An antibody Fv against a Bacillaceae helix-turn-helix transcriptional regulator

The chemical problem at this site is a surface crowded with charges of both signs. Lysines, arginines and glutamates line short helices and their connecting loops, with only a few hydrophobic side chains among them. Burying any of these charges costs hydration, which a binder has to repay with suitable partners.

The target, a helix-turn-helix transcriptional regulator from Bacillaceae, has this sequence: MLKGVKKMEREWMIEARKELGFSKSELAKEVKVVRSYITEIEKGNKSPSGKLALKLSRVLKVRMEKFFEEELEAEERELVNQ

The starting Fv is: VH: QVQLVQSGAEVKKPGSSVKVSCKASGGSISKFRISWVRQAPGQGLEWMGWILLVVGKTNYAQKFQGRVIITADESSNTAYMELNSLKSEDTAVYYCAKITALSPSLYSDDETLVLDIWGQGTMVTVSS VL: DIVLTQTPLSLPVSLGDQASISCRSSQSLVDSNGNNNLHWYLQKPGQSPKLLIYKASNLASGVPDRFSGSGSGTDFTLKISRVEAEDLGVYFCSQGGHDSPFTFGAGTKLELK

Predicted starting complex, target first:
Amino acid sequence: MLKGVKKMEREWMIEARKELGFSKSELAKEVKVVRSYITEIEKGNKSPSGKLALKLSRVLKVRMEKFFEEELEAEERELVNQ
Amino acid sequence: QVQLVQSGAEVKKPGSSVKVSCKASGGSISKFRISWVRQAPGQGLEWMGWILLVVGKTNYAQKFQGRVIITADESSNTAYMELNSLKSEDTAVYYCAKITALSPSLYSDDETLVLDIWGQGTMVTVSS
Amino acid sequence: DIVLTQTPLSLPVSLGDQASISCRSSQSLVDSNGNNNLHWYLQKPGQSPKLLIYKASNLASGVPDRFSGSGSGTDFTLKISRVEAEDLGVYFCSQGGHDSPFTFGAGTKLELK
């Protein structure tokens, strides 16, 4: 199921970070992860842990739920179509 | 659309202080990193510092360390730059500008920080 | 601090001329990815600066393609293939936001002969 799920790029995250004037390196340093992890989260290849999602939501001034909403909606849509 | 609107021109005496405001519209100041840059008449641009309100962080150029205070107020959506112990050499147009991260493509590792949106400038004249 | 040296400081032109402006950095502006973190701003008379080119060669949004940027390491060039009246003003090269404070060149004034 994860293998067949469409890549869910987090453009809203990229836009929020760029508007804030944060490079990926600066954001990674602020939330204490490696830069590549920020890249993978933004590309939709990985989901952050709950704790990291909370830290990111506070820095980026976004709702924490946004990190998980699209994945949940895609799963719900697949169940309805079964 | 994000816009930055600055306070009006000021005339000051040497030894006094000036506080220039920079009001944001089209977005919350708490989601911005705001920089201050000045330009003496007929001269180039000189970066003074920035504030990143969301993490409570400021950064000042070495030349202005100890004389400049950059603050922001989320409730009024306004950033401020205060320059103390004014001298005639401080006569300049003072700009606020929003820092934005840019890259050639959305997912590029090749990001940079630029001064994207500028206020209209505030002329501060220091004379006896 | 990184020092940016622009030449010439004044560039008289006629409309339709090709123009070339140089910026030399006291240190290499190549980042860990091999990219050149040198930017260009244009300040038209009576206006605030506006971003023109970022990372040596990338045109900012809405900038006409008669503008181009090139260079690597410490030596950078901005070119205008055919100068128009709206291109007159002062051009600043800049660096910053890559582990250092923002700094600017002294400017090159593009003006009519």
């Amino acid at each position: 199921m994860l293998k067949g799920v469409k890549k869910m790029e987090r453009e809203w995250m990229i836009e929020a970070r760029k508007e804030l004037g944060f490079s990926k390196s600066e954001l990674a340093k602020e939330v204490k992860v490696v830069r590549s992890y920020i890249t993978e989260i933004e590309k939709g290849n990985k989901s952050p842990s709950g704790k990291l999602a909370l830290k990111l939501s506070r820095v980026l001034k976004v709702r924490m739920e946004k990190f998980f909403e699209e994945e949940l909606e895609a799963e719900e849509r697949e169940l309805v179509n079964q | 659309q994000v816009q930055l609107v600055q306070s009006g021109a000021e005339v000051k005496k040497p030894g006094s202080s000036v506080k220039v405001s920079c009001k944001a519209s089209g977005g919350s100041i708490s989601k911005f990193r705001i920089s201050w840059v000045r330009q003496a008449p007929g001269q180039g641009l000189e970066w003074m510092g920035w504030i990143l309100l969301v993490v409570g962080k400021t950064n000042y150029a070495q030349k202005f360390q100890g004389r400049v205070i950059i603050t922001a107020d989320e409730s009024s959506n306004t950033a401020y730059m205060e320059l103390n112990s004014l001298k005639s050499e401080d006569t300049a147009v003072y700009y606020c500008a929003k820092i934005t991260a840019l890259s050639p493509s959305l997912y590029s590792d090749d990001e940079t920080l630029v001064l994207d949106i500028w206020g209209q400038g505030t002329m501060v004249t220091v004379s006896s | 601090d990184i020092v940016l040296t622009q030449t010439p400081l004044s560039l008289p032109v006629s409309l339709g001329d090709q123009a070339s402006i140089s910026c030399r950095s006291s240190q290499s502006l190549v980042d860990s990815n091999g990219n050149n973190n040198l930017h260009w701003y244009l300040q038209k008379p009576g206006q605030s600066p506006k971003l023109l080119i970022y990372k040596a060669s990338n045109l900012a949004s809405g900038v006409p393609d008669r503008f181009s940027g090139s260079g690597s390491g410490t030596d950078f060039t901005l070119k205008i293939s055919r100068v128009e009246a709206e291109d007159l003003g002062v051009y600043f090269c800049s660096q910053g936001g890559h582990d250092s404070p923002f700094t600017f060149g002294a400017g090159t004034k593009l003006e009519l002969k």

Numbering runs sequentially along each chain, with no antibody scheme applied. All structures and outcomes here are computed predictions, with no affinity measurements behind them.

At the outset, heavy-chain CDR-H1 and CDR-H2 cover the target's Leu20, Phe22, Val59 and Lys61, while CDR-H3 reaches across its Arg17, Lys18, Lys24 and Arg35. Each mutant is built on the working design, the best so far, and compared with it.

Heavy-chain p.Asp109Trp is predicted to destabilize the complex. The aspartate in CDR-H3 forms salt bridges with the target's Lys24 and Arg35. Tryptophan lies against Arg35 and Thr39 and makes a backbone hydrogen bond to Lys24, but it cannot balance either charge. The added surface probably fails to repay the lost ion pairs, and Asp109 stays.

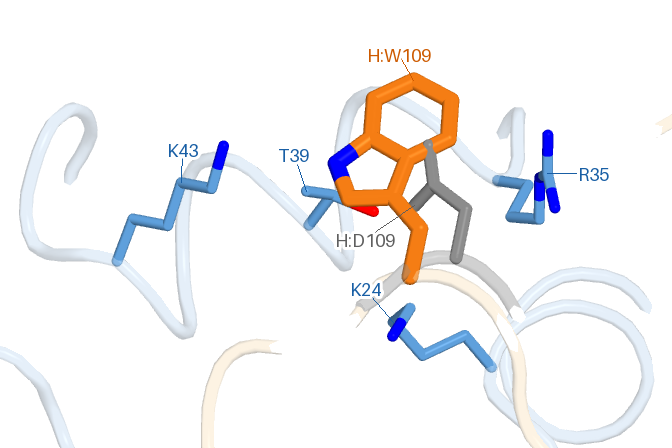
Heavy-chain p.Asp109Trp beside Lys24, Arg35, Thr39 and Lys43, with the old side chain gray, the new one orange and target residues blue. Each close-up shows one of several predicted models, with close polar atoms joined by dashes; some don't hold up in repeat predictions, and the text doesn't count them.

Heavy-chain p.Ser30Ile, in CDR-H1, is predicted to stabilize the complex. Serine only grazes the target's Leu20 and Lys61, whereas isoleucine packs against Lys61, plausibly using the hydrocarbon stretch of the lysine. That appears to outweigh the loss of the salt bridge between heavy-chain Glu74 and the same lysine. Ile30 enters the working design.

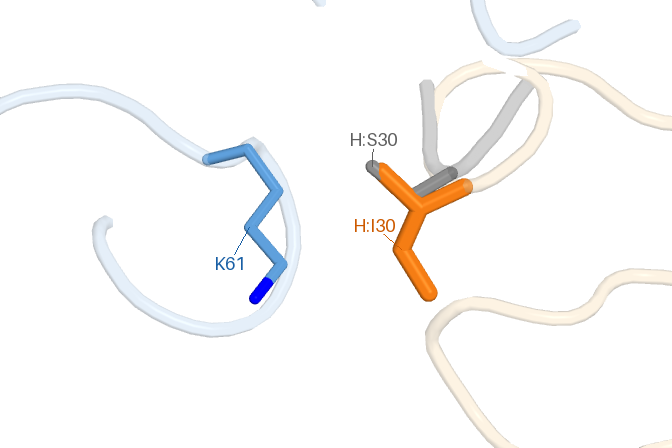
Heavy-chain p.Ser30Ile with target Lys61.

Combining heavy-chain p.Ser103Ala with light-chain p.Asp99Tyr gives a predicted destabilization. Alanine lacks the hydroxyl through which Ser103 bonds to the target's Lys18. In CDR-L3, tyrosine removes a negative charge near the target's Glu26 and rests against Lys29. The lost hydrogen bond may be the cost, but the two effects cannot be separated, and neither replacement is kept.

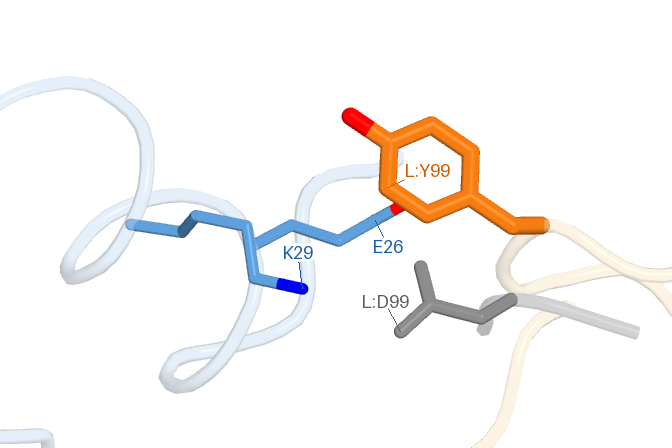
Light-chain p.Asp99Tyr with target Glu26 and Lys29.

With heavy-chain p.Tyr107Phe/p.Glu111Asp, the model predicts a more stable complex. Tyr107 in the working design packs only on the target's Glu9, while phenylalanine also reaches Ile14, Thr39, Glu42 and Lys43. The shorter acid at 111 keeps the salt bridge to Arg17 and the hydrogen bond to the Lys24 backbone. It also touches Ser23 and pairs with the Lys24 charge, which heavy-chain Asp109 gives up. Broader ring packing and a carboxylate serving two cations could both help, even though Ser103 loses its bond to Lys18. Both replacements are carried forward.

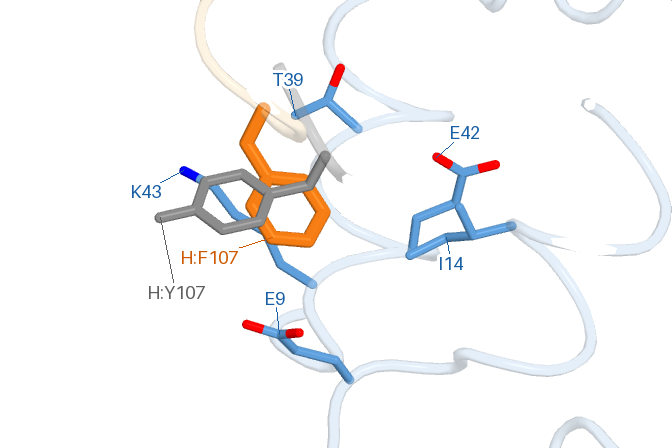
Heavy-chain p.Tyr107Phe, with the old binder laid onto the new pose, among target Glu9, Ile14, Thr39, Glu42 and Lys43.

Heavy-chain p.Val54Thr/p.Ala101Leu/p.Phe107Ser/p.Asp111Glu leaves predicted stability essentially unchanged. Threonine keeps valine's packing on the target's Leu20, Val59 and Lys61 and adds hydrogen bonds to the backbone of Arg58 and Val59. Meanwhile Leu101 holds Lys18 but loses Gly21, Ser107 abandons nearly all the ring's contacts, and Glu111 pairs with Arg17 but no longer Lys24. Gains in CDR-H2 may be offsetting losses in CDR-H3. The working design stands.

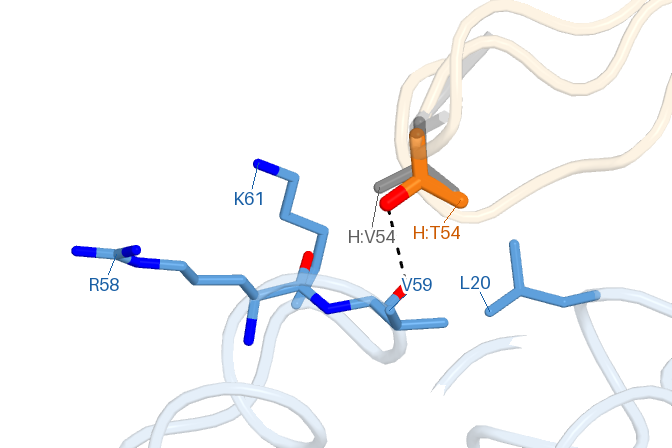
Heavy-chain p.Val54Thr with target Leu20, Arg58, Val59 and Lys61.

Heavy-chain p.Arg33Ile/p.Ile99Gln/p.Phe107Tyr together with light-chain p.Asp99Gln is predicted to destabilize the complex severely. Isoleucine at 33 touches the target's Phe22 but forfeits arginine's salt bridge to Glu26 and hydrogen bond to the Gly21 backbone, although heavy-chain Gln99 now bonds to that backbone. Tyr107 hydrogen-bonds to Glu9 and Glu11 while leaving Thr39, Glu42 and Lys43, and light-chain Gln99 finds no lasting partner. Losing the arginine is a plausible cause, though it is not isolated. All four are discarded.

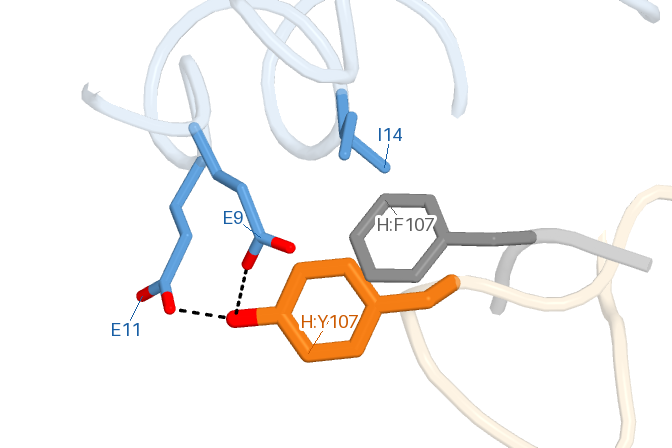
Heavy-chain p.Phe107Tyr, with the old binder laid onto the new pose, near target Glu9, Glu11 and Ile14.

For heavy-chain p.Val55Tyr/p.Lys57Arg/p.Ala101Phe/p.Asp111His, a large destabilization is predicted. The mutant cannot be placed reliably, so only the old contacts are informative. Val55 lies on the target's Glu30 and Val59, Lys57 pairs with Glu30, Ala101 sits against Lys18 and Gly21, and Asp111 bridges Arg17 and Lys24. Rings at two close-fitting positions could crowd the interface, and histidine removes a well-paired negative charge. None is retained.

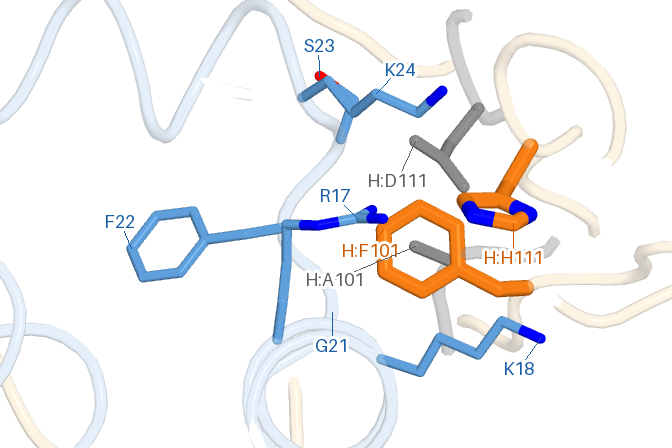
Heavy-chain p.Ala101Phe/p.Asp111His with target Arg17, Lys18, Gly21, Phe22, Ser23 and Lys24.

Heavy-chain p.Arg33Lys/p.Leu113Tyr is predicted to destabilize the complex greatly, and it yields no trustworthy binding geometry. Lysine preserves the charge but may not reproduce the guanidinium's simultaneous hold on the target's Gly21 and Glu26. Leu113 also lies against Gly21, where a tyrosine might not fit. Either could be responsible, so both original residues remain.

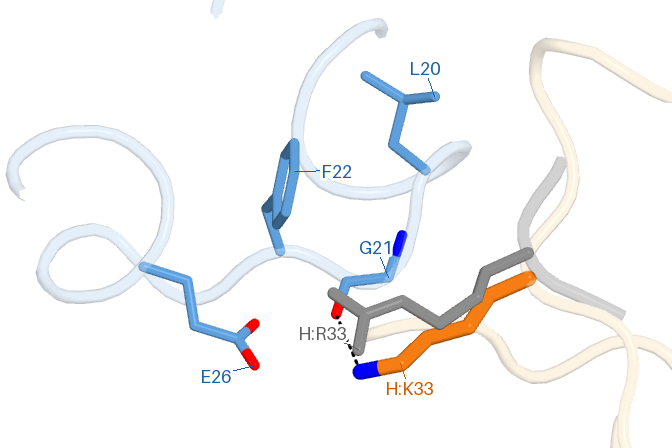
Heavy-chain p.Arg33Lys with target Leu20, Gly21, Phe22 and Glu26.

A less stable complex is predicted for heavy-chain p.Val54Met. Methionine still touches the target's Leu20 and Lys61 but loses Val59, and the backbone hydrogen bond between heavy-chain Arg33 and target Leu20 disappears. This spot seems to suit a compact side chain better than a long, flexible one. Methionine is dropped.

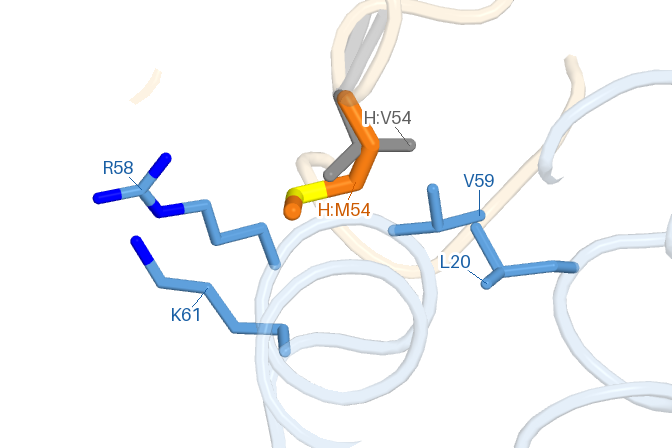
Heavy-chain p.Val54Met with target Leu20, Arg58, Val59 and Lys61.

Light-chain p.Asn33Arg, in CDR-L1, makes no appreciable difference to predicted stability. Asparagine scarcely reaches the target's Arg35, and arginine brings a like charge close to it. Perhaps solvent screens the repulsion at this edge of the interface. The working design is unchanged.

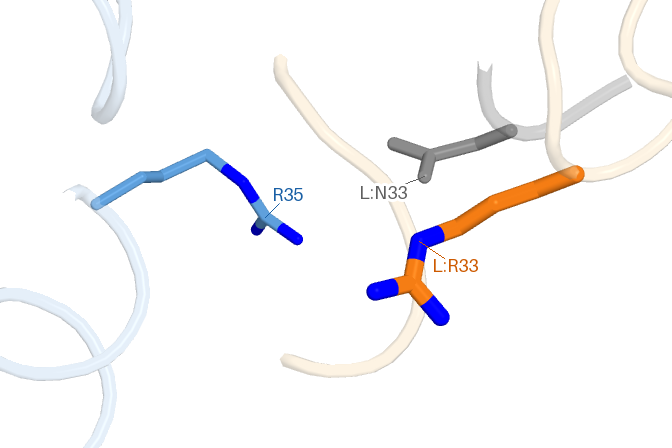
Light-chain p.Asn33Arg with target Arg35.

Heavy-chain p.Leu106Pro is neutral in the prediction. Both residues hydrogen-bond to the target's Lys24 through their backbone, an interaction that proline can preserve with its carbonyl oxygen. The leucine side chain appears to contribute little here, but with no gain from proline it stays.

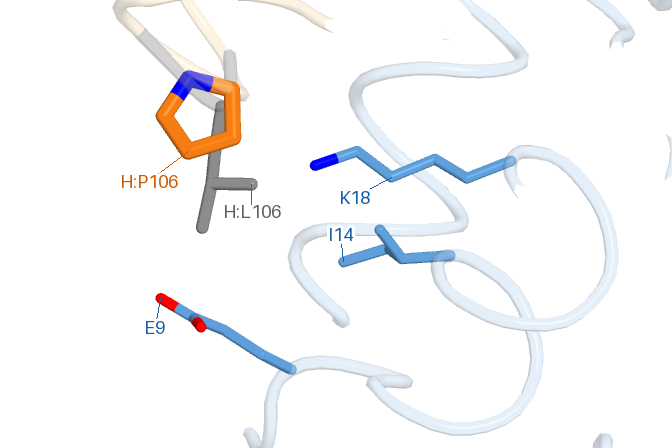
Heavy-chain p.Leu106Pro with target Glu9, Ile14 and Lys18.

Heavy-chain p.Leu52Ile/p.Val54Ser with light-chain p.Asn33Arg/p.His98Glu is predicted to stabilize the complex. Ile52 retains the packing on the target's Leu20 and Phe22. Ser54 trades some hydrophobic contact for a hydrogen bond to the Val59 backbone while staying against Lys61. Light-chain Glu98 bonds to the target's Ser23, which histidine hardly reaches, although it also presses against the like-charged Glu26. Elsewhere, heavy-chain Ser103 regains Lys18 and Asp110 loses hydrogen bonds to Lys24 and Ser25. Light-chain Arg33, again near Arg35, is neutral alone, so the new hydrogen bonds are likelier contributors, though none is tested separately. All four join the working design.

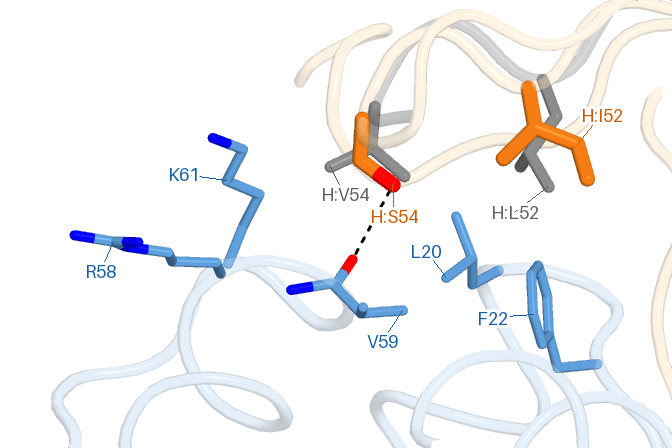
Heavy-chain p.Leu52Ile/p.Val54Ser with target Leu20, Phe22, Arg58, Val59 and Lys61.

Predicted stability holds steady with heavy-chain p.Phe32Met/p.Phe107Asp plus light-chain p.Arg33Tyr/p.Glu98Asn. Met32 loosens the contact with the target's Glu19, and Asp107 exchanges the ring's broad packing for a salt bridge to Lys43. In the light chain, Tyr33 replaces a like-charge encounter with packing and a hydrogen bond to Arg35, while Asn98 withdraws from both Ser23 and Glu26. These exchanges may cancel, and none is adopted.

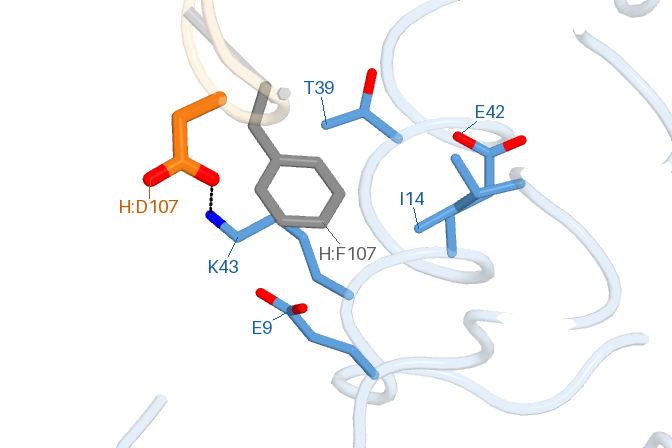
Heavy-chain p.Phe107Asp with target Glu9, Ile14, Thr39, Glu42 and Lys43.

Light-chain p.Glu98Asp is predicted neither to stabilize nor to destabilize the complex. The shorter acid keeps the hydrogen bond to the target's Ser23 and remains against Glu26, so chain length seems to matter little. Heavy-chain Asp110 picks up a bond to Ser25 without evident benefit, and Glu98 stays.

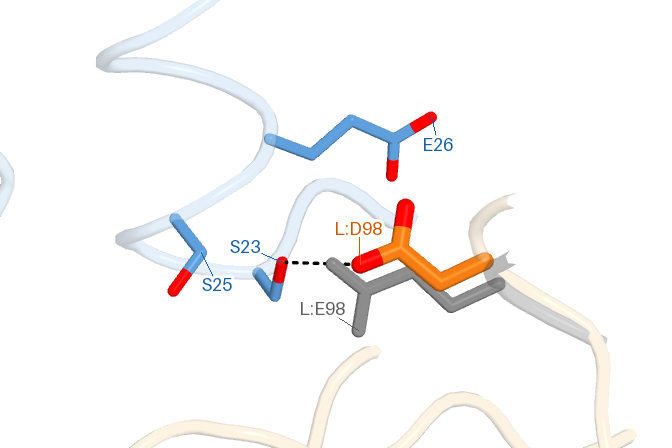
Light-chain p.Glu98Asp with target Ser23, Ser25 and Glu26.

Heavy-chain p.Asp110Glu leaves the modelled complex about as stable as before. The longer acid loses the salt bridge to the target's Arg35, and heavy-chain Ser103 lets go of Lys18. The contacts do not explain why these losses go unpunished. Asp110 is retained.

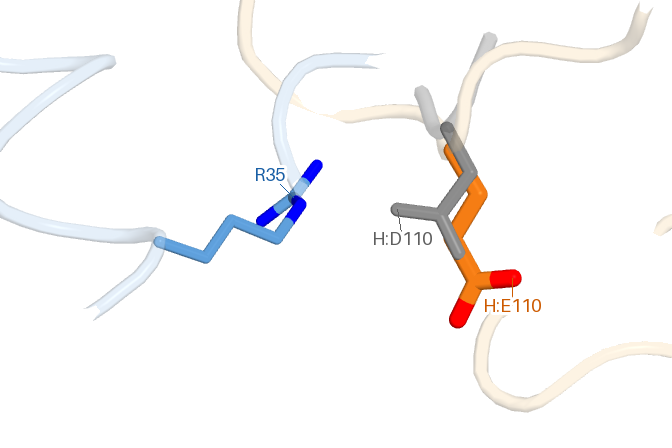
Heavy-chain p.Asp110Glu with target Arg35.

The best design overall carries heavy-chain p.Ser30Ile/p.Leu52Ile/p.Val54Ser/p.Tyr107Phe/p.Glu111Asp and light-chain p.Asn33Arg/p.His98Glu. Its complex is predicted to be far more stable than the starting one, with a confidently modelled interface.

Its sequence is: VH: QVQLVQSGAEVKKPGSSVKVSCKASGGSIIKFRISWVRQAPGQGLEWMGWIILSVGKTNYAQKFQGRVIITADESSNTAYMELNSLKSEDTAVYYCAKITALSPSLFSDDDTLVLDIWGQGTMVTVSS VL: DIVLTQTPLSLPVSLGDQASISCRSSQSLVDSRGNNNLHWYLQKPGQSPKLLIYKASNLASGVPDRFSGSGSGTDFTLKISRVEAEDLGVYFCSQGGEDSPFTFGAGTKLELK

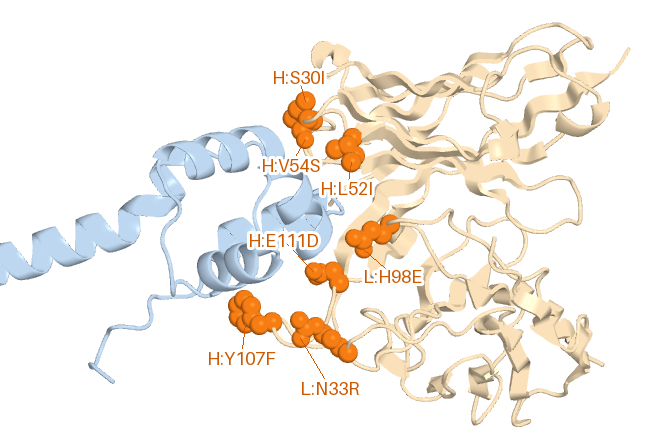
The whole final complex, with the target pale blue, the binder pale orange and side chains that differ from the start as orange spheres.

Against this target, the predictions favor compact hydrophobic packing beside well-placed charges. Around the target's Leu20, Phe22, Val59 and Lys61, they favor isoleucine at heavy-chain 30, aliphatic residues at 52 and 55, and a small residue at 54, where a hydroxyl can reach the target backbone. At the center, the best design uses heavy-chain Arg33 to hold Gly21 and Glu26, Ala101 and Ser103 to meet Lys18, and Asp111 to pair with Arg17 and Lys24. Heavy-chain Lys57 and light-chain Asp99 add salt bridges to the target's Glu30 and Lys29. Phenylalanine at heavy-chain 107 covers the patch around Ile14, though polar residues are tolerated there in combination with other changes. Either acid at light-chain 98 can reach Ser23, and light-chain 33 and heavy-chain 106 and 110 accept the alternatives tried.

The predictions argue against methionine at heavy-chain 54 and against trading the acid at heavy-chain 109 for tryptophan. With less certainty, because the evidence comes from combined replacements, they also discourage giving up heavy-chain Arg33, removing the acid at heavy-chain 111, or placing aromatic rings at heavy-chain 55, 101 and 113.